# An antibody Fv against a Planctomycetales transport-associated protein

The target is a transport-associated protein from Planctomycetales, possibly a single domain of it. Its site runs along a helix, through a loop and onto a strand, and mixes exposed phenylalanines with polar and charged side chains.

Target sequence: MEALAPACALVDHVHGLLSQSPHIAPRDLQVIADEGAVRLHGTVGSFFQKQMAQELLRRVDGVERIENLLQVNW

Starting Fv: VH: EVQLVESGGGLVQPGGSLRLSCAASEFTLSDYFMSWVRQAPGKGLEWVSVIIDEDSTYYADSVKGRFTISRDNSKNTLYLQMNSLRAEDTGVYYCARQGYPGFDYWGQGTLVTVSS VL: DIQMTQSPSSLSASVGDRVTITCQASQDIRYDLNWYQQKPGKAPKLLIFDADRLQTGVPSRFSASGSGTDFTFTISSLQPEDIATYYCHQHDIYSSTFGQGTRLEIK

Predicted starting complex, target first:
């Protein structure tokens, strides 16, 4: 059993955190990580949800920088 | 155009209370985090409080326990209840919409003066 | 709470000069820093977000860099309309902190 590479583990963790959050409910979520730089794509229902995604990721170990490209479809 | 208009400032004695209002137009307050930021005369900006939703509010240590942020979604209005006011609370109080990236819309400010 | 220290507190420069303002955080804040411009009697205006990204509509003479604890804001060629006080701002929804400000005047 092999542990995931650090970037893959971070992507899976971030994707899981955002997809399973009752506060965000993203659609078509894609997470890209390069070392500690994380880029988010997808669709959320409000600016509140976009901002909440940002704030959740600020608390994650290994996330040094966030480029939040989530689109708000209202 | 997005507008935020503060009101309710004035002269009050130490220990007194004031309630500030911030009326929003052209957007729905509950779709955004909303903050109060103040500025003492001739001084810099100081973040005061944020409301995320009715159950999630946060405060600077300098005002915790004395100030309460709230909103009335039916009036699209943000409030700041200020109790036990002190001279150091004197300043212009802005409401600000917390967008990505950062505070993207601010009101004109309302002056609070705490003096004997 | 995190302390944000700006330098200098004030400065004067001539039109066309390069102006540099620094901001230091009391602990590592990664890239969670914004820069605001405030003209007298007006509310602040966001110029730079996430340490080095230029807000839409902001002239390209404005730039910034840094991460962690040390941040720099630069105006490459000062214009008369750039008279203002500039603030760095550490963002966190539980507690956020502005620097004390840098007042910029033109000689």
């Amino acid at each position: 059993m092999e542990a995931l590479a650090p970037a893959c583990a971070l992507v899976d963790h971030v994707h899981g955190l955002l997809s399973q959050s009752p506060h965000i409910a993203p659609r078509d979520l894609q997470v890209i990580a390069d070392e500690g730089a994380v880029r988010l794509h997808g669709t959320v229902g409000s600016f509140f949800q976009k901002q909440m995604a940002q704030e959740l990721l600020r608390r994650v170990d290994g996330v040094e920088r966030i480029e939040n490209l989530l689109q708000v479809n209202w | 155009e997005v507008q935020l208009v503060e009101s309710g400032g004035g002269l009050v004695q130490p220990g007194g209370s004031l309630r500030l209002s911030c009326a929003a137009s052209e957007f729905t307050l509950s779709d955004y985090f909303m903050s109060w930021v103040r500025q003492a005369p001739g001084k810099g900006l100081e973040w005061v409080s944020v409301i995320i939703d009715e159950d999630s509010t946060y405060y600077a240590d300098s005002v915790k326990g004395r100030f309460t942020i709230s909103r009335d979604n039916s009036k699209n209005t943000l409030y700041l209840q200020m109790n036990s006011l002190r001279a150091e609370d004197t300043g212009v109080y802005y409401c600000a919409r917390q967008g990505y990236p950062g505070f993207d819309y601010w009101g004109q400010g309302t002056l609070v003066t705490v003096s004997s | 709470d995190i302390q944000m220290t700006q330098s200098p507190s004030s400065l004067s420069a001539s039109v066309g000069d390069r102006v540099t303002i620094t901001c230091q955080a009391s602990q590592d804040i990664r890239y969670d820093l914004n820069w605001y411009q405030q003209k007298p009697g007006k509310a602040p205006k966001l110029l730079i977000f996430d340490a080095d990204r230029l807000q839409t509509g902001v002239p390209s003479r404005f730039s910034a860099s840094g991460s962690g604890t040390d941040f720099t804001f630069t105006i490459s060629s000062l214009q008369p309309e750039d008279i203002a006080t500039y603030y760095c701002h550490q963002h966190d929804i539980y507690s956020s902190t502005f620097g004390q400000g840098t007042r910029l005047e033109i000689k």

All structures here are computed, and every change in binding is a model's assessment of them, not a measurement. Heavy- and light-chain residues carry the prefixes H: and L:, while target residues have none; numbering is sequential along each chain. Each candidate makes one replacement in the incumbent, the best design so far.

## CDR-H3 and the loops on either side

In comparison to the starting design, the candidate carrying H:Tyr100→Leu shows a predicted gain in affinity. The tyrosine lies against Lys50, Gln54 and Asn68, whereas leucine contacts Phe47, Lys50, Gln51 and Gln54, and H:Gln98 gains a backbone hydrogen bond with Gln51. A smaller, branched side chain may nestle better against the helix. This candidate becomes the incumbent.

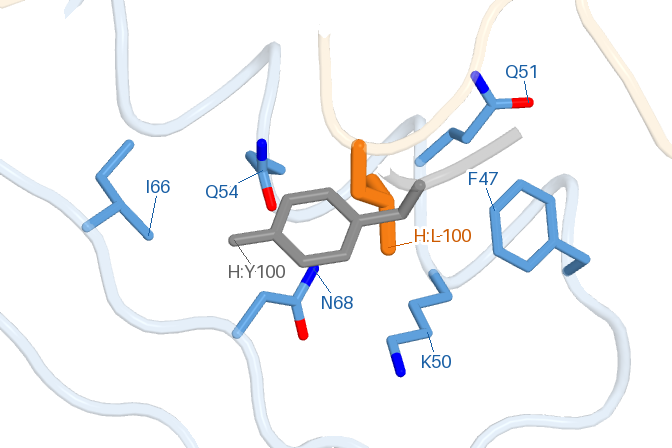
H:Tyr100→Leu near Phe47, Lys50, Gln51 and Gln54, with the old side chain gray, the new one orange and target residues blue. Throughout, dashed lines are the polar contacts of just the one model drawn; the text counts only contacts that most of the models share.

The H:Gln98→Asn variant probably binds worse, according to the model, and is dropped. Both residues make the backbone hydrogen bond with Gln51, so the contacts do not explain the cost of shortening this CDR-H3 side chain.

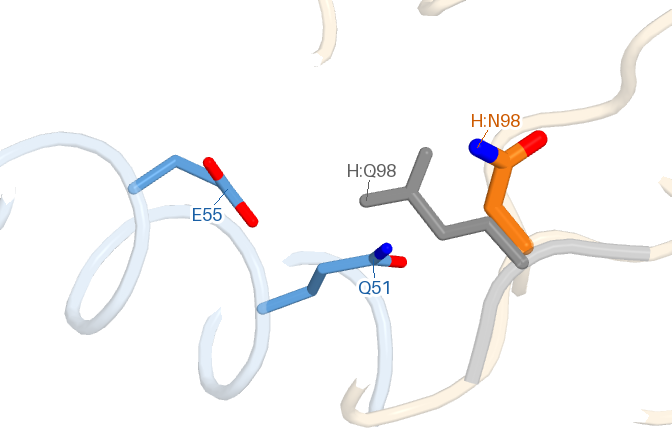
H:Gln98→Asn with target Gln51 and Glu55.

Consider L:Asp92→Phe in CDR-L3, which is predicted to worsen binding. The aspartate has no stable contact in this incumbent, and the ring only grazes Arg58. Meanwhile L:His91 loses its packing against Glu55, and L:Tyr94 against Arg59, suggesting that the ring unsettles its neighbours for little return. The aspartate stays.

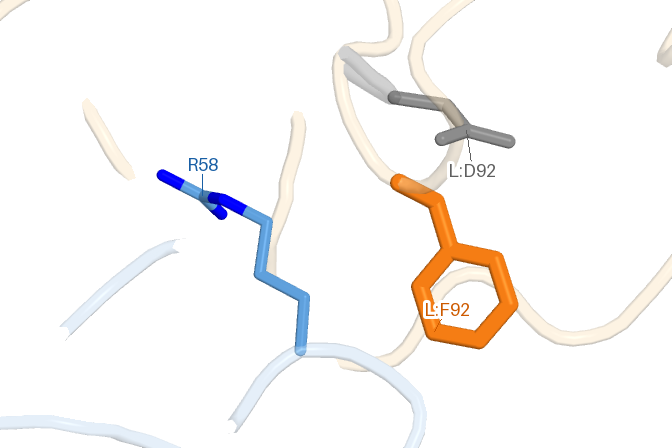
L:Asp92→Phe near Arg58, with the old binder superposed on the new pose.

Once H:Tyr32→Asn is made in CDR-H1, the modelled binder holds the target more loosely. Tyrosine rests on Phe47, while asparagine merely brushes Gln51. A small amide probably cannot substitute for contact between two rings, and the candidate is discarded.

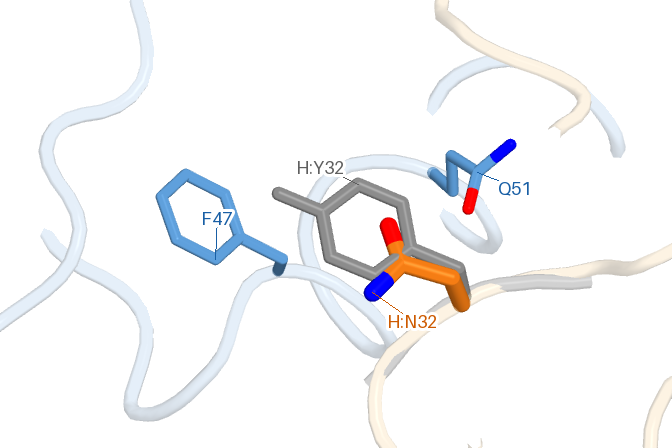
H:Tyr32→Asn with target Phe47 and Gln51.

When introduced into CDR-H3, H:Pro101→Asp improves predicted binding and is carried forward. Neither residue makes a persistent target contact in this model, and L:His91 loses its packing against Glu55, so the contacts leave the gain unexplained. Removing proline's backbone constraint, or adding negative charge near Arg58, might contribute.

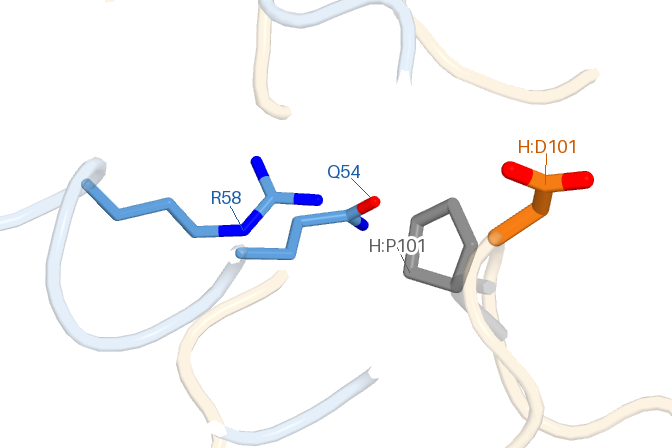
H:Pro101→Asp with target Gln54 and Arg58.

Compared with this new incumbent, a candidate carrying L:Asp92→Phe shows a gain in computed affinity. Here the aspartate forms a salt bridge with Arg59, which phenylalanine exchanges for packing and a backbone hydrogen bond with the same residue. L:Arg30 also comes to lie against Arg59, H:Phe33 gains contact with Glu55, and L:His91 switches from packing on Arg58 to hydrogen bonding with it, although L:Ile93 and L:Tyr94 lose contacts. The replacement is kept. Only H:Asp101 distinguishes this background from the earlier one, so the ring's value appears to depend on CDR-H3.

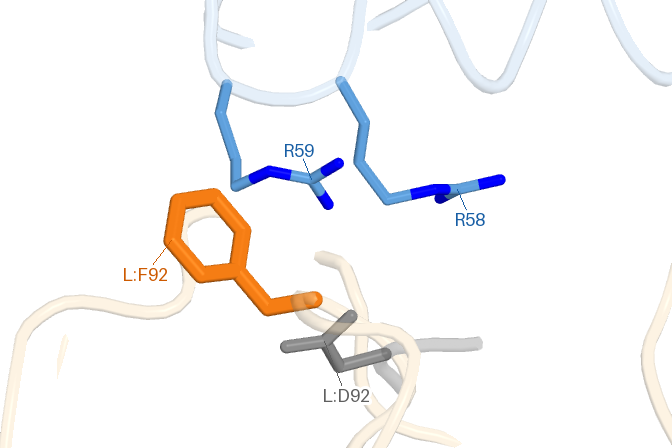
L:Asp92→Phe with target Arg58 and Arg59.

The H:Tyr32→Asn variant, rebuilt on this background, is expected to bind far worse and is rejected. Asparagine scarcely reaches Phe47, and the adjacent H:Asp31 loses its backbone-to-backbone hydrogen bond with Phe48. Losses in both backgrounds suggest that the tyrosine ring helps seat CDR-H1.

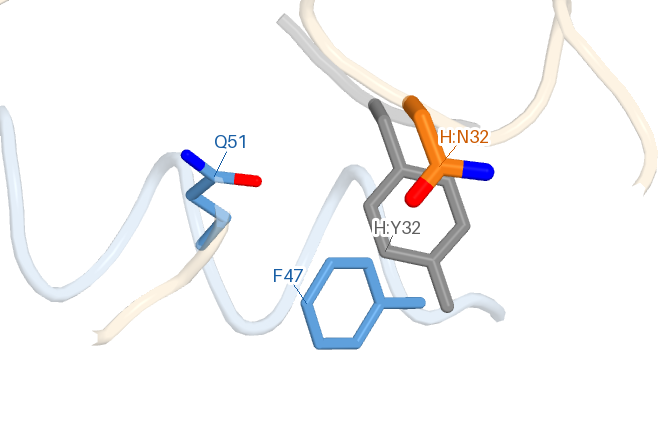
H:Tyr32→Asn in the later background, with target Phe47 and Gln51.

Consider next H:Gly99→Asn in CDR-H3, which tends to improve binding in the model. Glycine's backbone hydrogen bond with Gln51 disappears, and asparagine only skims Phe47 and Gln51. However, H:Leu100 gains backbone hydrogen bonds with Gln51 and Arg58 and packs against Gln54. The benefit is therefore probably indirect, arising from the shape of the loop. This candidate becomes the incumbent.

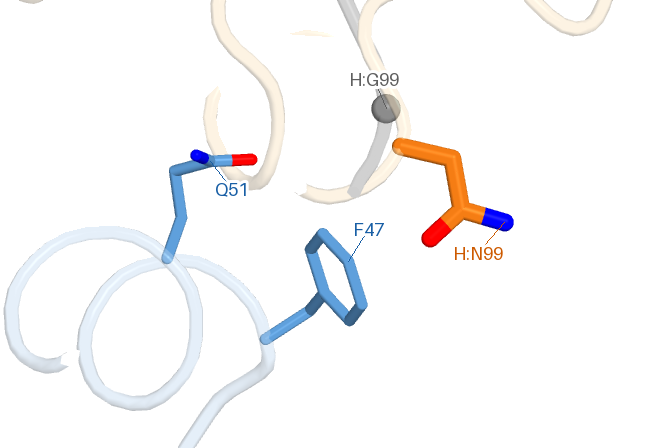
H:Gly99→Asn with target Phe47 and Gln51.

## CDR-H2 and CDR-H3 along the helix

With H:Asp53→Lys in CDR-H2, the binder is predicted to hold the target much more loosely. Aspartate makes only marginal contact with Phe48, while lysine reaches out to hydrogen bond with His23. Despite some new contacts elsewhere, H:Leu100 loses its backbone bond with Gln51, and H:Asp101 loses the hydrogen bond with Gln54 and salt bridge with Arg58 that it makes in the incumbent. These central losses plausibly outweigh a peripheral gain, and the candidate is dropped.

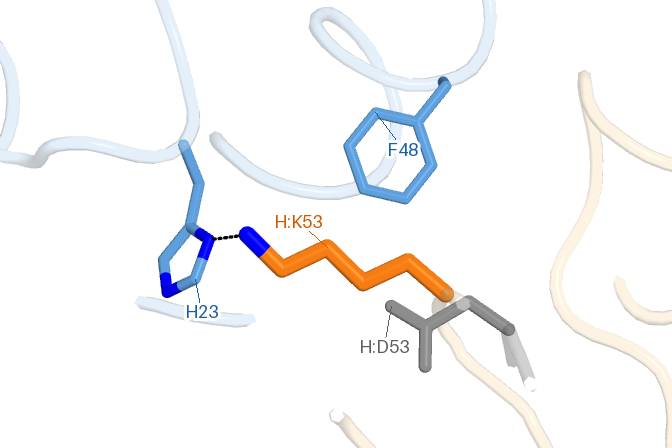
H:Asp53→Lys with target His23 and Phe48.

When placed in CDR-H3, H:Leu100→Trp severely impairs predicted binding. Tryptophan still lies against Phe47, Lys50 and Gln54, and adds a hydrogen bond with Gln54, but gives up leucine's packing on Gln51 and Asn68 and its backbone bond with Arg58. Taken with the original tyrosine, this suggests that large aromatics fit poorly here. Leucine is retained.

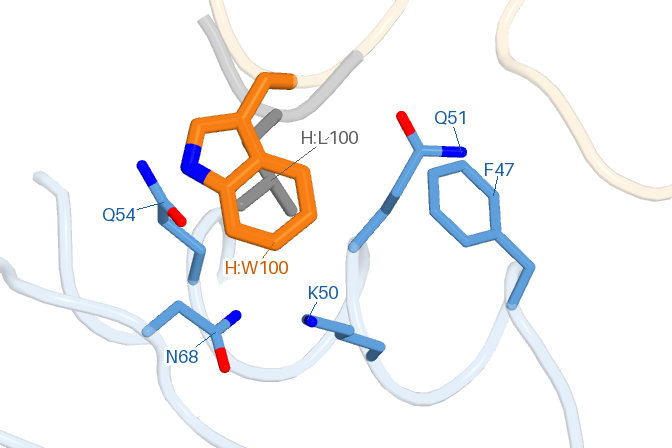
H:Leu100→Trp with target Phe47, Lys50, Gln51, Gln54 and Asn68.

## The light-chain face and adjoining CDR-H3

Relative to the incumbent, the candidate carrying L:Arg53→Ala in CDR-L2 shows essentially no change in predicted affinity. Arginine hydrogen bonds to the Ile66 backbone but also sits near the like charge of Arg65. Alanine does neither, so a favorable and an unfavorable interaction may cancel. The incumbent stands.

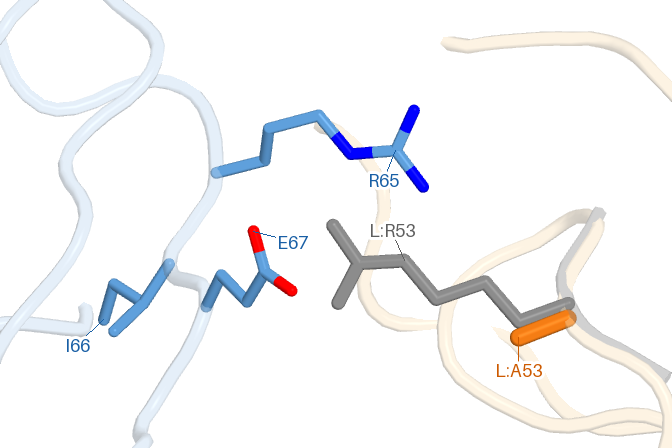
L:Arg53→Ala with target Arg65, Ile66 and Glu67.

The L:Tyr94→Asp variant probably binds far worse, by the model's estimate, and is set aside. This CDR-L3 tyrosine lies against Glu55, whereas aspartate finds no lasting contact, and the backbone bond between L:Phe92 and Arg59 is also lost. A short acid offers little packing surface and may be repelled by the glutamate.

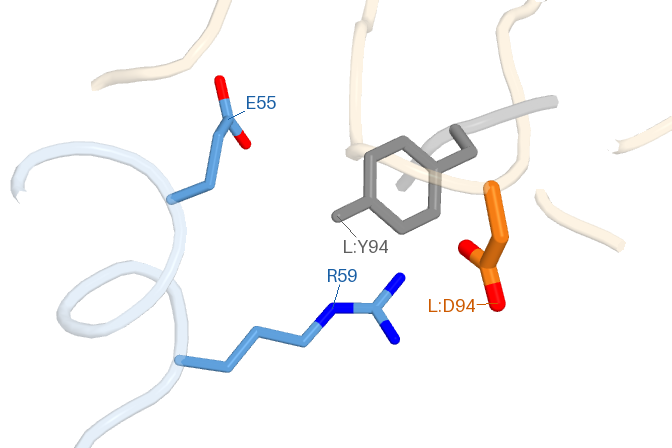
L:Tyr94→Asp with target Glu55 and Arg59.

Consider the reversion H:Asp101→Pro, which is expected to worsen binding greatly. Proline can make neither the hydrogen bond with Gln54 nor the salt bridge with Arg58. H:Leu100 also loses its Phe47 contact and both backbone hydrogen bonds. In this background the aspartate seems both to engage the helix and to position its neighbour, and it stays.

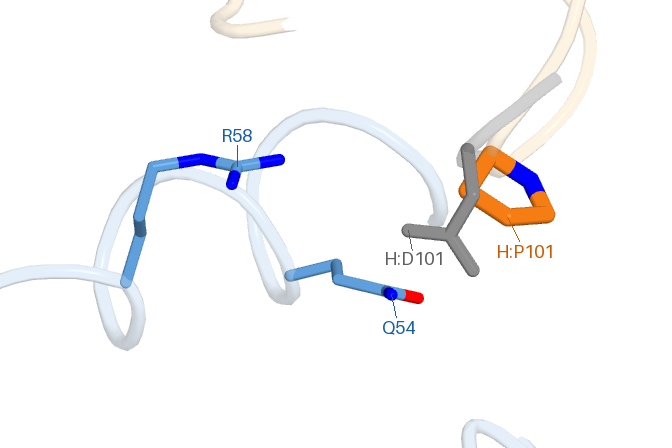
H:Asp101→Pro with target Gln54 and Arg58.

## The Phe48 and Arg65 flanks

Once H:Ser30→Ala is made in CDR-H1, the modelled binder holds the target about as before. Either side chain only grazes Phe48, so the hydroxyl seems dispensable. The incumbent is unchanged.

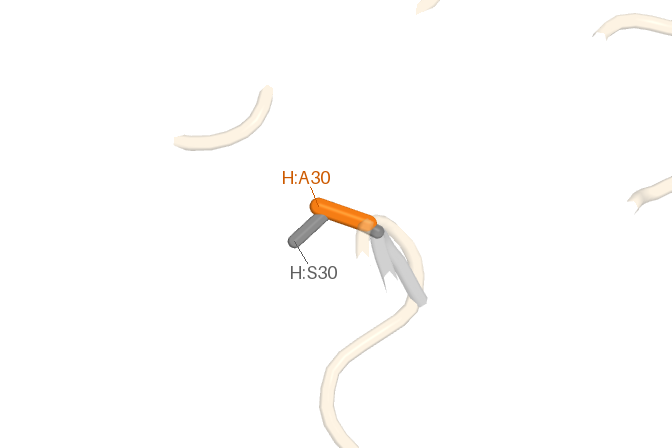
H:Ser30→Ala, with no target residue near enough to be drawn.

When introduced into CDR-L2, L:Asp50→Asn has no appreciable effect on predicted binding and is not taken forward. The backbone hydrogen bond with Arg65 persists, while the salt bridge becomes a neutral hydrogen bond. The charge may be expendable because L:Asp52 also pairs with this arginine.

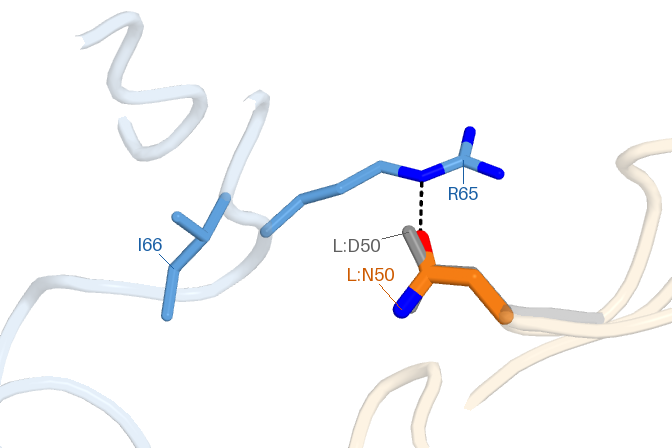
L:Asp50→Asn with target Arg65 and Ile66.

Against the incumbent, the candidate carrying H:Phe33→Leu in CDR-H1 shows a large loss of computed affinity. Phenylalanine spans Phe48, Gln51, Met52 and Glu55, but leucine reaches only Gln51, and the backbone bond between H:Leu100 and Arg58 is lost as well. This patch seems to need a broad ring rather than hydrophobicity alone, and phenylalanine remains.

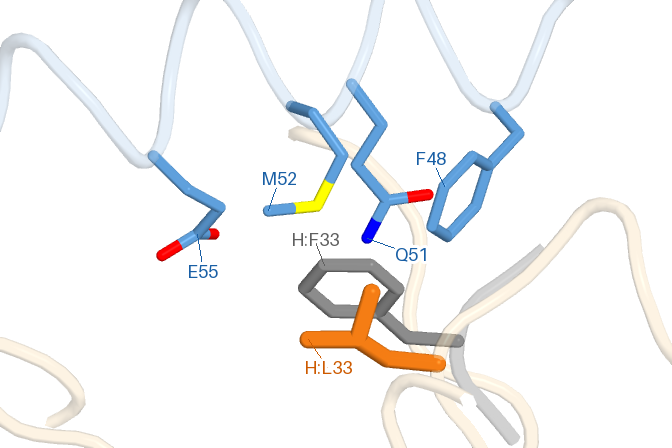
H:Phe33→Leu with target Phe48, Gln51, Met52 and Glu55.

The H:Asp31→Thr variant is likely to bind far worse, the model indicates, and is discarded. Threonine preserves the backbone hydrogen bond with Phe48 but not aspartate's packing against Phe47. Across the interface, L:Arg30 and L:Phe92 lose contacts with Arg59, while L:His91 and L:Ile93 gain others. A β-branched residue in CDR-H1 may shift the seating of the whole Fv.

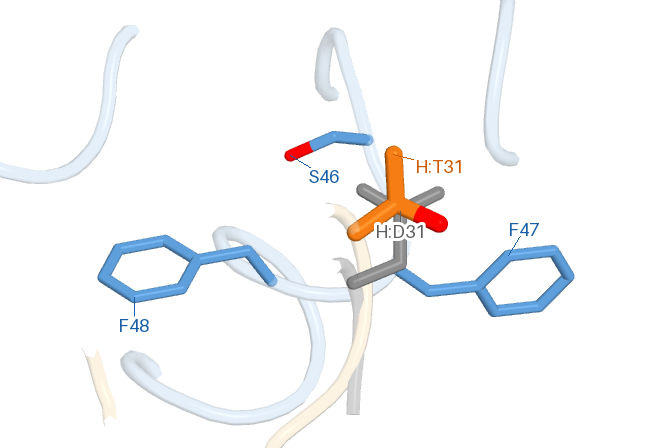
H:Asp31→Thr with target Ser46, Phe47 and Phe48.

Consider H:Asp53→Val, which is predicted to worsen binding sharply. Valine packs against Phe48 more fully than aspartate does, yet the distant salt bridge between L:Asp50 and Arg65 and the bond from L:Arg53 to Ile66 disappear. Since lysine also fares badly, aspartate may support the loop's shape or the overall charge balance, though its own contacts do not show how. It is retained.

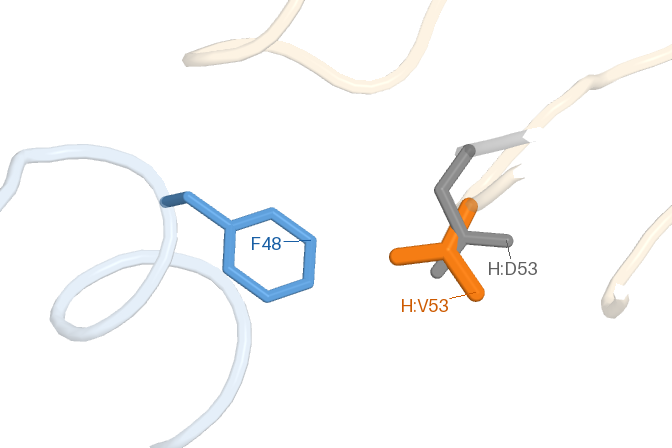
H:Asp53→Val with target Phe48.

## The interface as a whole

The best design combines H:Tyr100→Leu, H:Pro101→Asp, L:Asp92→Phe and H:Gly99→Asn. It is predicted to bind far better than the starting Fv, and its interface is modelled with confidence.

Final Fv: VH: EVQLVESGGGLVQPGGSLRLSCAASEFTLSDYFMSWVRQAPGKGLEWVSVIIDEDSTYYADSVKGRFTISRDNSKNTLYLQMNSLRAEDTGVYYCARQNLDGFDYWGQGTLVTVSS VL: DIQMTQSPSSLSASVGDRVTITCQASQDIRYDLNWYQQKPGKAPKLLIFDADRLQTGVPSRFSASGSGTDFTFTISSLQPEDIATYYCHQHFIYSSTFGQGTRLEIK

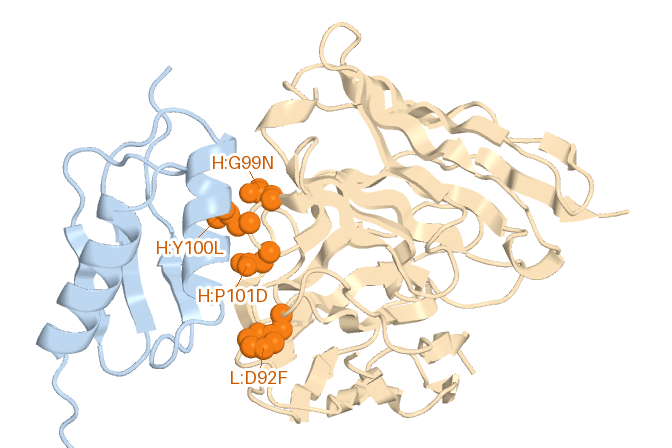
The final complex, with the target pale blue, the binder pale orange and side chains that differ from the start as orange spheres.

Along the helix, the predictions favor rings in CDR-H1: H:Tyr32 against Phe47, and H:Phe33 across Phe48, Gln51, Met52 and Glu55. In CDR-H3 they favor glutamine at H:98, asparagine at H:99, a compact leucine at H:100, and an aspartate at H:101 that engages Gln54 and Arg58. They also favor keeping H:Asp31 and H:Asp53, although the latter hardly touches the target.

In the light chain, the predictions favor tyrosine at L:94 against Glu55, and phenylalanine at L:92 against Arg59, the latter only once H:Asp101 is present. L:Arg30 bonds to the backbone of the target loop, and L:Asp32 and L:Asp52 pair with Arg58 and Arg65, though these three are untested. H:30, L:50 and L:53 each tolerate the one replacement tried.

The predictions argue against shrinking the CDR-H1 rings, placing a bulky aromatic at H:100 or proline at H:101, putting an acid at L:94, and gaining a peripheral contact through H:53 at the expense of contacts elsewhere.